The target is a PIN domain protein.

Target sequence: MNKTKQRAYIDTSVTGGCEDEEFRSWSIQLFEEFRQGLKTAVVSNLTRREIEGAPESVKNILLSIPLTNIENVFLTEEAESLAQNYIDDRAVGARHITDAQHIAIASVERVDVLVSWNFRHIVNIDRIHAFNSVNLKLGYHMLEIRSPREVIHEKEV

Starting binder sequence: STEAAAFAFYRAARRGRVTREELERMVRMLVRERFPILLRLALAGALEGGVLSDDEDARRLAEKYSQ

Co-folded model of the target and the binder:
Amino acid sequence: MNKTKQRAYIDTSVTGGCEDEEFRSWSIQLFEEFRQGLKTAVVSNLTRREIEGAPESVKNILLSIPLTNIENVFLTEEAESLAQNYIDDRAVGARHITDAQHIAIASVERVDVLVSWNFRHIVNIDRIHAFNSVNLKLGYHMLEIRSPREVIHEKEV
Amino acid sequence: STEAAAFAFYRAARRGRVTREELERMVRMLVRERFPILLRLALAGALEGGVLSDDEDARRLAEKYSQ
């Protein structure tokens, strides 16, 4: 693996965004960067579970990334514990435990950036601040949280 | 469950603790039961653990059990 290659954690919204008219162009370019090996796609068991039930076209997008360009990660007991700390500190509500789990996995695995279209609960400045406050309190690194639009290599006009 | 079995397989495979026969059994099951995302996970473990040599080996194995 290229030692300068960015490790980007993706949640299900990023893959589904390839079929959303509003998000399609940015999600498609991000997946092209994964296919080319410009970025490593960090995919958790949470994301895999949800995509297994998705339409075939969404599955095929994830399946198109070479195995050597995917890093497989898991919701461990450590990540479960961190996710509960996000809930306890009210960075996100208890009914959104899955969102907390994505942040926790990305934090435990020390990815370079978490990438998502979930503006309500993840890619939101107050939420990012709250998650990172918990991370610092518990001795984790600050997690970079961005939308696909913010991480892809765009041509300048 | 199938998901739990695939995760356990991945962990063993990446450590080089699965045989080729065990890999082929897992691949056959995941193809026949239509779990393509879990299939990729199992193949990734086999690559990481050296049971498979490269992406082409993985592709050939998956095709072998596809009808």

All structures and effects described here come from comparing computed models of the complex, not from measurement.

## Trial 1: E3Y

With E3Y, the binder's predicted engagement with the target fades. Binder Glu3, in helix 1, forms a salt bridge with target Arg49, whereas the tyrosine variant cannot be placed with confidence. Losing the charge pair is a plausible cause, and the starting design remains the incumbent.

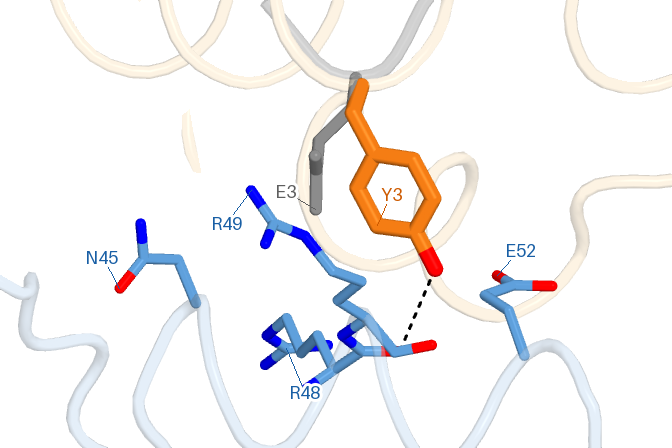
E3Y beside target Asn45, Arg48, Arg49 and Glu52, with the old side chain in gray, the new one in orange and target residues in blue. Dashes in these pictures mark polar contacts in a single prediction; the discussion ignores those that don't recur across predictions.

## Trial 2: A58V

A58V is likely a setback. Binder Ala58, in helix 4, only grazes target Leu67, and the variant has no reliable docked arrangement. Valine is bulkier and less suited to a helix than alanine, either of which could contribute.

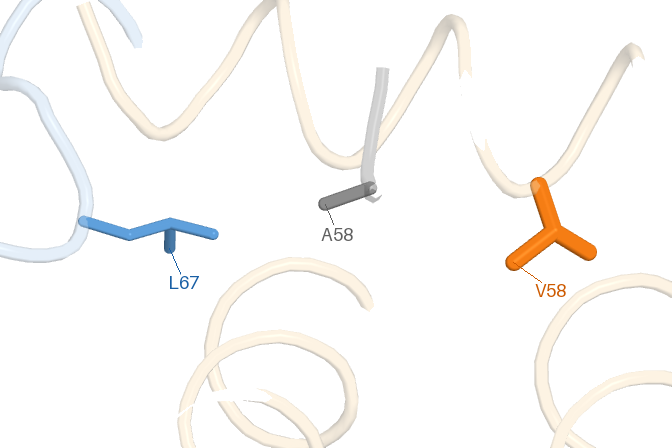
A58V, superimposed on the incumbent's pose, with target Leu67.

## Trial 3: Y10N

The Y10N variant is predicted to be a far worse binder than the incumbent. Binder Tyr10, in helix 1, rests against target Asn72 and Phe74; with asparagine, the binder's placement becomes uncertain. A short amide probably cannot replace the broad packing surface of the ring.

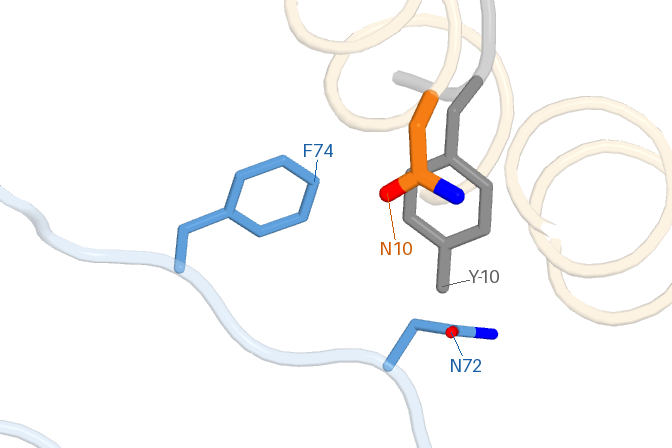
Y10N with target Asn72 and Phe74.

## Trial 4: I37M

The I37M variant's engagement with the target is expected to remain steady. Binder Ile37, in helix 3, nestles among target Arg48, Ile51, Glu52, Lys59, Leu62 and Leu63, and its backbone hydrogen-bonds to Glu52. Methionine preserves all of this, suggesting that a flexible hydrophobic chain of similar volume fits equally well. The incumbent keeps isoleucine.

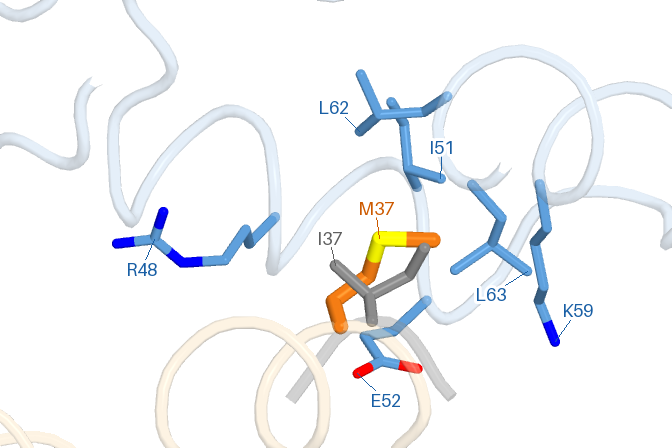
I37M among target Arg48, Ile51, Glu52, Lys59, Leu62 and Leu63.

## Trial 5: F35V

F35V is likely a major setback. Binder Phe35, in the loop before helix 3, lies against target Glu52, and the valine variant yields no dependable model of the complex. The short, branched side chain may lack the reach to maintain that contact.

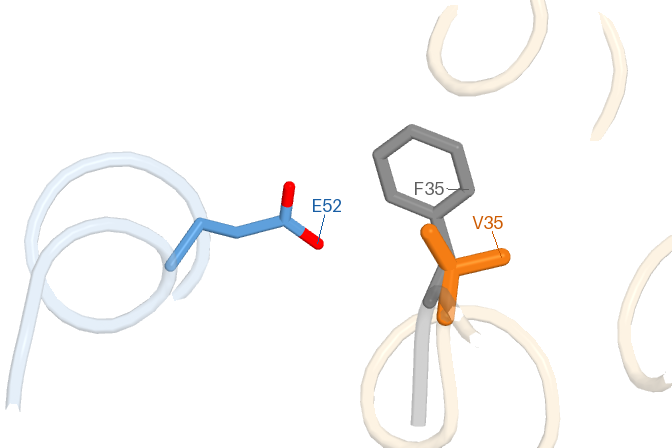
F35V with target Glu52.

## Trial 6: F35K

The F35K variant is predicted to bind better than the incumbent, and replaces it. Binder Lys35 lies against target Glu52 as phenylalanine did, while binder Phe7 loses contact with target Asn45. Lysine offers a long chain and a positive charge near an acidic residue, but no salt bridge appears, so the contacts do not establish why it helps.

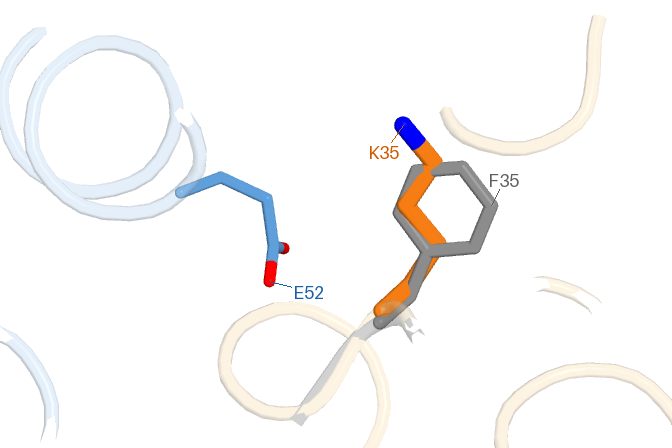
F35K with target Glu52.

## Trial 7: A58E

Modelled engagement with the target weakens with A58E. Binder Glu58 makes fuller contact with target Leu67 than alanine does, but brings a carboxylate toward a hydrophobic side chain. Since valine also loses ground, the position may simply prefer a small residue.

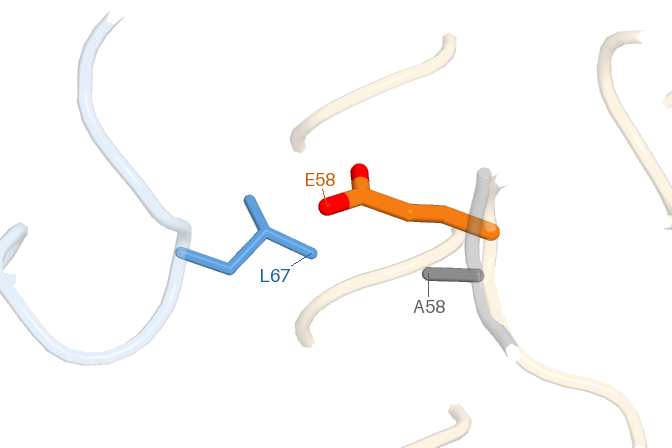
A58E with target Leu67.

## Trial 8: K35H

K35H is likely a large step backward. Unlike lysine, which touches target Glu52, binder His35 holds no consistent contact with the target. Binder Ile37 also loses target Leu62, and binder Leu41 loses target Phe74, suggesting that this loop position influences how helix 3 is seated.

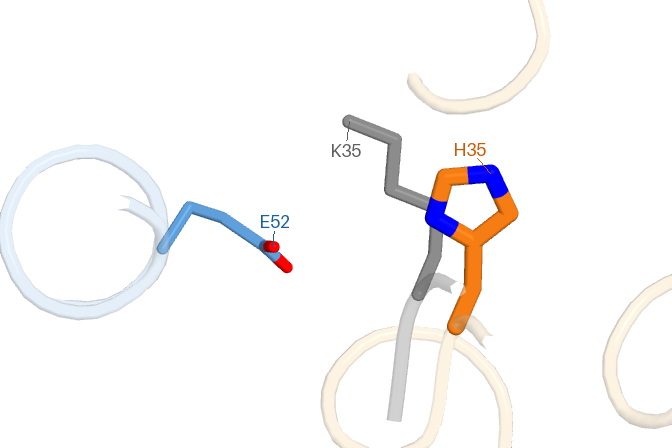
K35H with target Glu52.

## Trial 9: I37V

The I37V variant is expected to be a worse binder than the incumbent. Binder Val37 retains target Arg48, Glu52 and Lys59 but no longer reaches Ile51, Leu62 or Leu63. It adds a backbone hydrogen bond to target Arg48, and binder Glu3 and Phe7 gain packing against target Arg49 and Asn45, respectively. These additions apparently cannot offset the hydrophobic contacts lost by shortening the side chain.

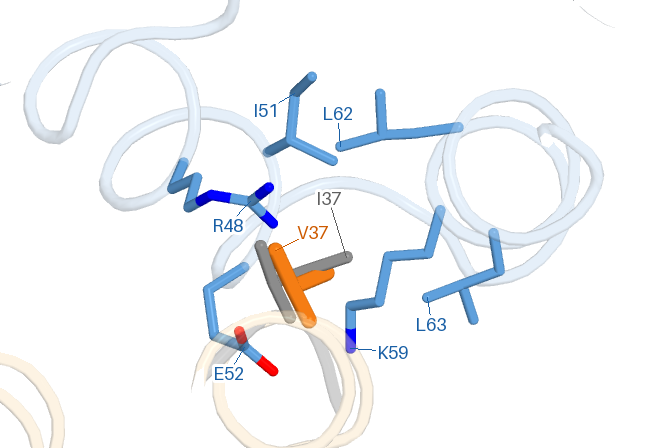
I37V among target Arg48, Ile51, Glu52, Lys59, Leu62 and Leu63.

## Trial 10: F7W

The F7W variant's predicted hold on the target loosens. Binder Phe7, in helix 1, touches only target Phe74, whereas tryptophan also reaches Asn45, Asn72 and Val73. Binder Ile37 gains a backbone hydrogen bond to target Arg48, but binder Tyr10 and Leu41 both lose target Phe74. The larger ring seems to win its contacts at its neighbors' expense.

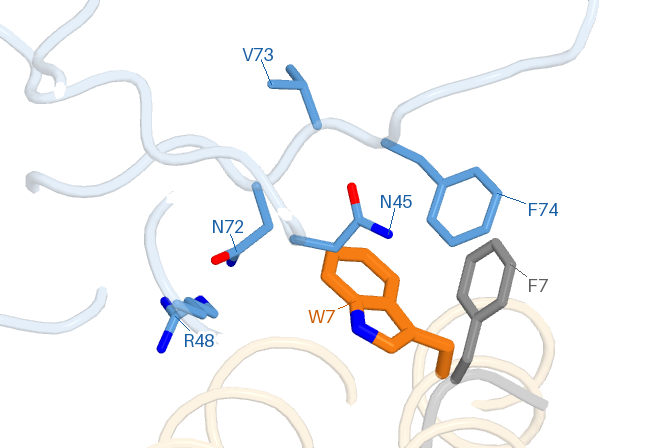
F7W with target Asn45, Arg48, Asn72, Val73 and Phe74.

## Trial 11: K35E

K35E is likely a severe setback. The swap puts an acid where binder Lys35 meets target Glu52, and the binder can no longer be positioned reliably. Repulsion between the carboxylates is a reasonable inference.

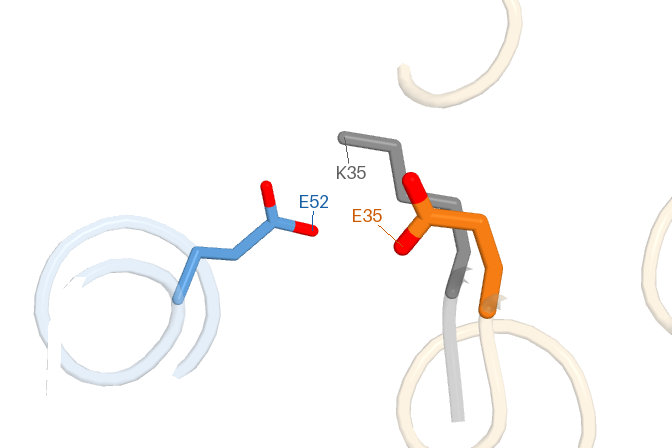
K35E with target Glu52.

## Trial 12: F7E

The F7E variant is predicted to be a far better binder than the incumbent, and the swap is carried forward with F35K. Binder Glu7 touches target Phe74 just as phenylalanine did, so the contacts do not explain the gain. Given the result with tryptophan, relief from aromatic bulk is one possibility.

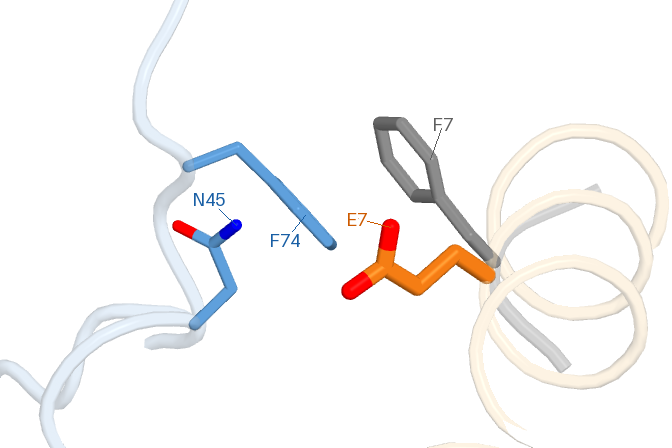
F7E with target Asn45 and Phe74.

## Trial 13: R40Q

With R40Q, computed engagement with the target intensifies, and the swap joins the incumbent. Binder Arg40, in helix 3, hydrogen-bonds to the backbone of target Leu63 and Ile65. Glutamine bonds instead to target Arg48 and the backbone of Leu62, while keeping the packing against Leu63 and Leu67. Binder Ile37 also gains a backbone hydrogen bond to target Arg48, and binder Asp55 comes against target Leu67. A neutral amide can both donate and accept hydrogen bonds, which probably suits a site bordered by backbone carbonyls and a positively charged side chain.

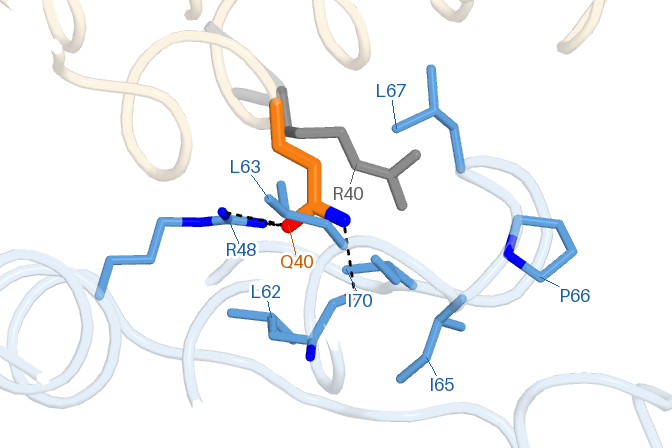
R40Q with target Arg48, Leu62, Leu63, Ile65, Pro66, Leu67 and Ile70.

## Trial 14: L38T

L38T is likely a wash. Binder Leu38, in helix 3, hydrogen-bonds to target Glu52 through its backbone; threonine keeps that bond and adds one from its hydroxyl. The salt bridge with target Arg49 passes from binder Glu3 to Glu7, and binder Glu7 and Pro36 pick up target Asn45 and Leu63, respectively. The new hydrogen bond may do little more than replace one to water, and leucine stays.

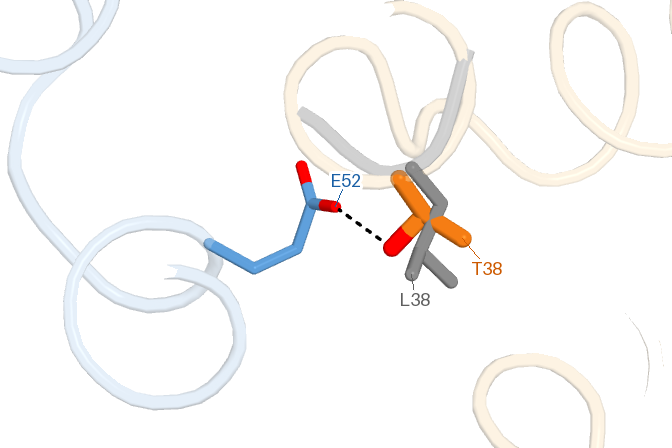
L38T with target Glu52.

## Trial 15: K35R

The K35R variant is expected to bind about as well as the incumbent. Binder Arg35 turns the contact with target Glu52 into a salt bridge, and binder Pro36 and Gln40 gain target Leu63 and Ile70, respectively. However, binder Ile37 and Leu38 lose their backbone hydrogen bonds to that glutamate, and Ile37 parts from target Leu62. The gains and losses appear to cancel, and lysine is retained.

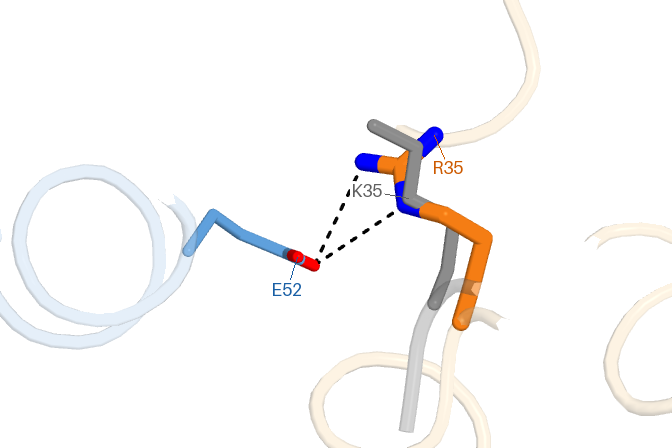
K35R with target Glu52.

## Trial 16: I37F

Predicted engagement declines with I37F. Binder Phe37 keeps most of isoleucine's packing partners but loses target Glu52, along with the backbone hydrogen bonds to Arg48 and Glu52. Although binder Pro36 gains target Leu63, binder Lys35 and Leu38 release target Glu52, and binder Gln40 loses its bond to target Arg48. The rigid ring is probably too large to fit without disturbing the surrounding polar contacts.

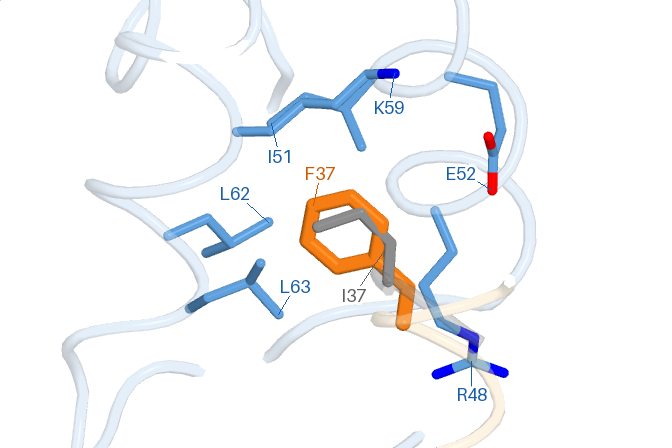
I37F among target Arg48, Ile51, Glu52, Lys59, Leu62 and Leu63.

## Trial 17: K35Y

K35Y likely makes little difference, and is not adopted. Binder Tyr35 leans on target Glu52 as lysine does, suggesting that a positive charge is not essential here. Sustained contact with that glutamate better separates the tolerated residues from the rest, though it does not explain lysine's earlier advantage over phenylalanine.

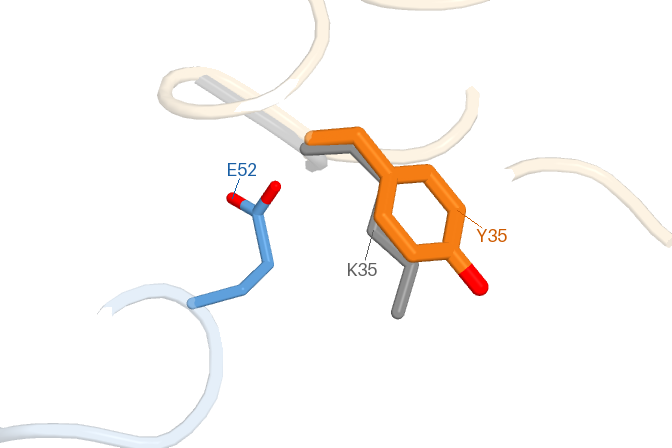
K35Y with target Glu52.

## Trial 18: E7V

The E7V variant is modelled as about as good a binder as the incumbent, which keeps glutamate. Both side chains contact target Phe74. Because a small hydrophobic residue matches an acidic one, the benefit of F7E probably comes from removing the ring rather than adding a charge.

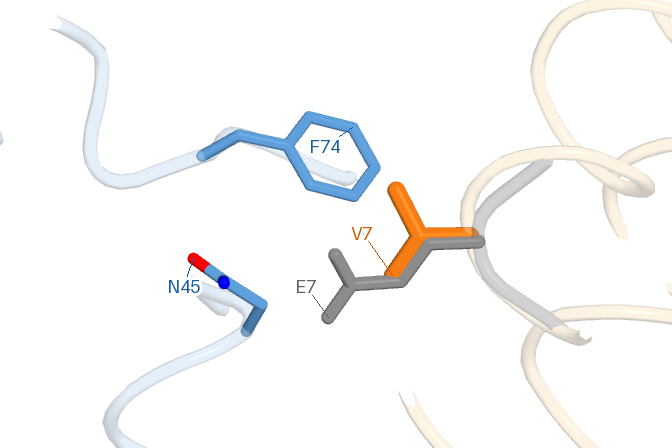
E7V with target Asn45 and Phe74.

## Trial 19: A44F

A44F is likely a major setback. Binder Ala44, in helix 3, only brushes target Leu67 and Asn72, whereas phenylalanine presses against both and reaches Ile70. Meanwhile, binder Tyr10 loses target Asn72, and binder Asp55 loses its contact with target Pro66 and its hydrogen bond to the backbone of Leu67. The ring may act as a wedge that displaces helices 1 and 4.

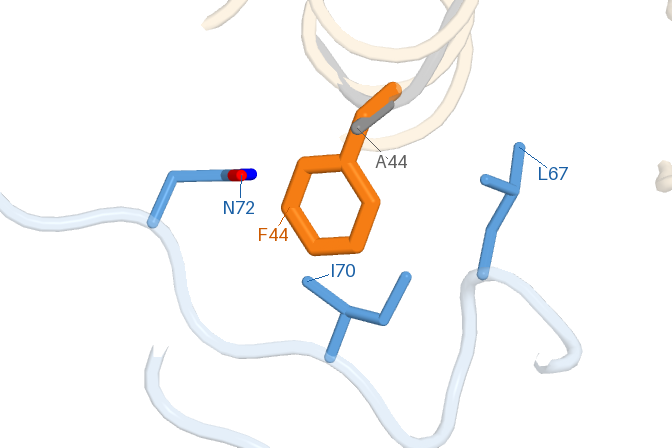
A44F with target Leu67, Ile70 and Asn72.

## The resulting design

The best design overall is F7E+F35K+R40Q. It is predicted to bind far better than the starting design, and its interface is modelled with confidence.

Final binder sequence: STEAAAEAFYRAARRGRVTREELERMVRMLVRERKPILLQLALAGALEGGVLSDDEDARRLAEKYSQ

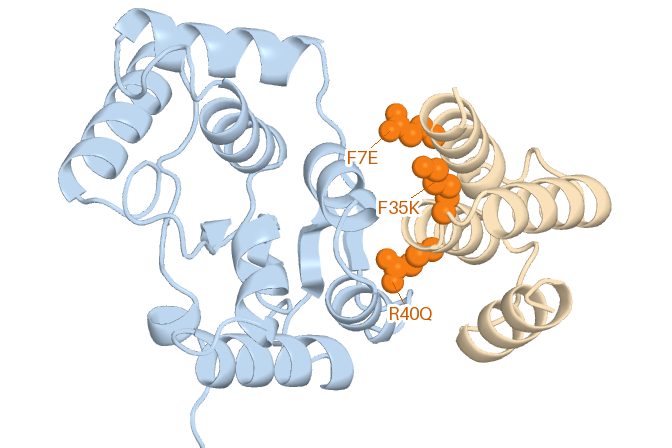
The whole final complex, with the target in pale blue, the binder in pale orange and the side chains of F7E+F35K+R40Q as orange spheres.

The predictions favor an interface centered on binder helix 3. Position 37 needs a medium-sized hydrophobic side chain, isoleucine or methionine, against target Ile51, Leu62 and Leu63; valine appears too short and phenylalanine too bulky. Around it, the backbone of binder residues 37 and 38 bonds to target Glu52, and glutamine is preferred to arginine at position 40, where it links target Arg48 and the backbone of Leu62. In the preceding loop, binder position 35 favors a side chain that stays on target Glu52, such as lysine, arginine or tyrosine, and strongly disfavors valine, histidine and glutamate.

On binder helix 1, the predictions favor glutamate at position 3 opposite target Arg49, tyrosine at position 10 against target Asn72 and Phe74, and a nonaromatic residue such as glutamate or valine at position 7. Binder Leu41 contacts target Arg48, Asn72 and Phe74, binder Leu47 meets target Leu67, and binder Asp55 engages target Pro66 through Thr68, although no swap tests these positions. Binder positions 44 and 58 fare best as alanine among the residues tried. Added bulk there, or at position 7, is best avoided, since a side chain can touch more of the target while predicted binding as a whole weakens.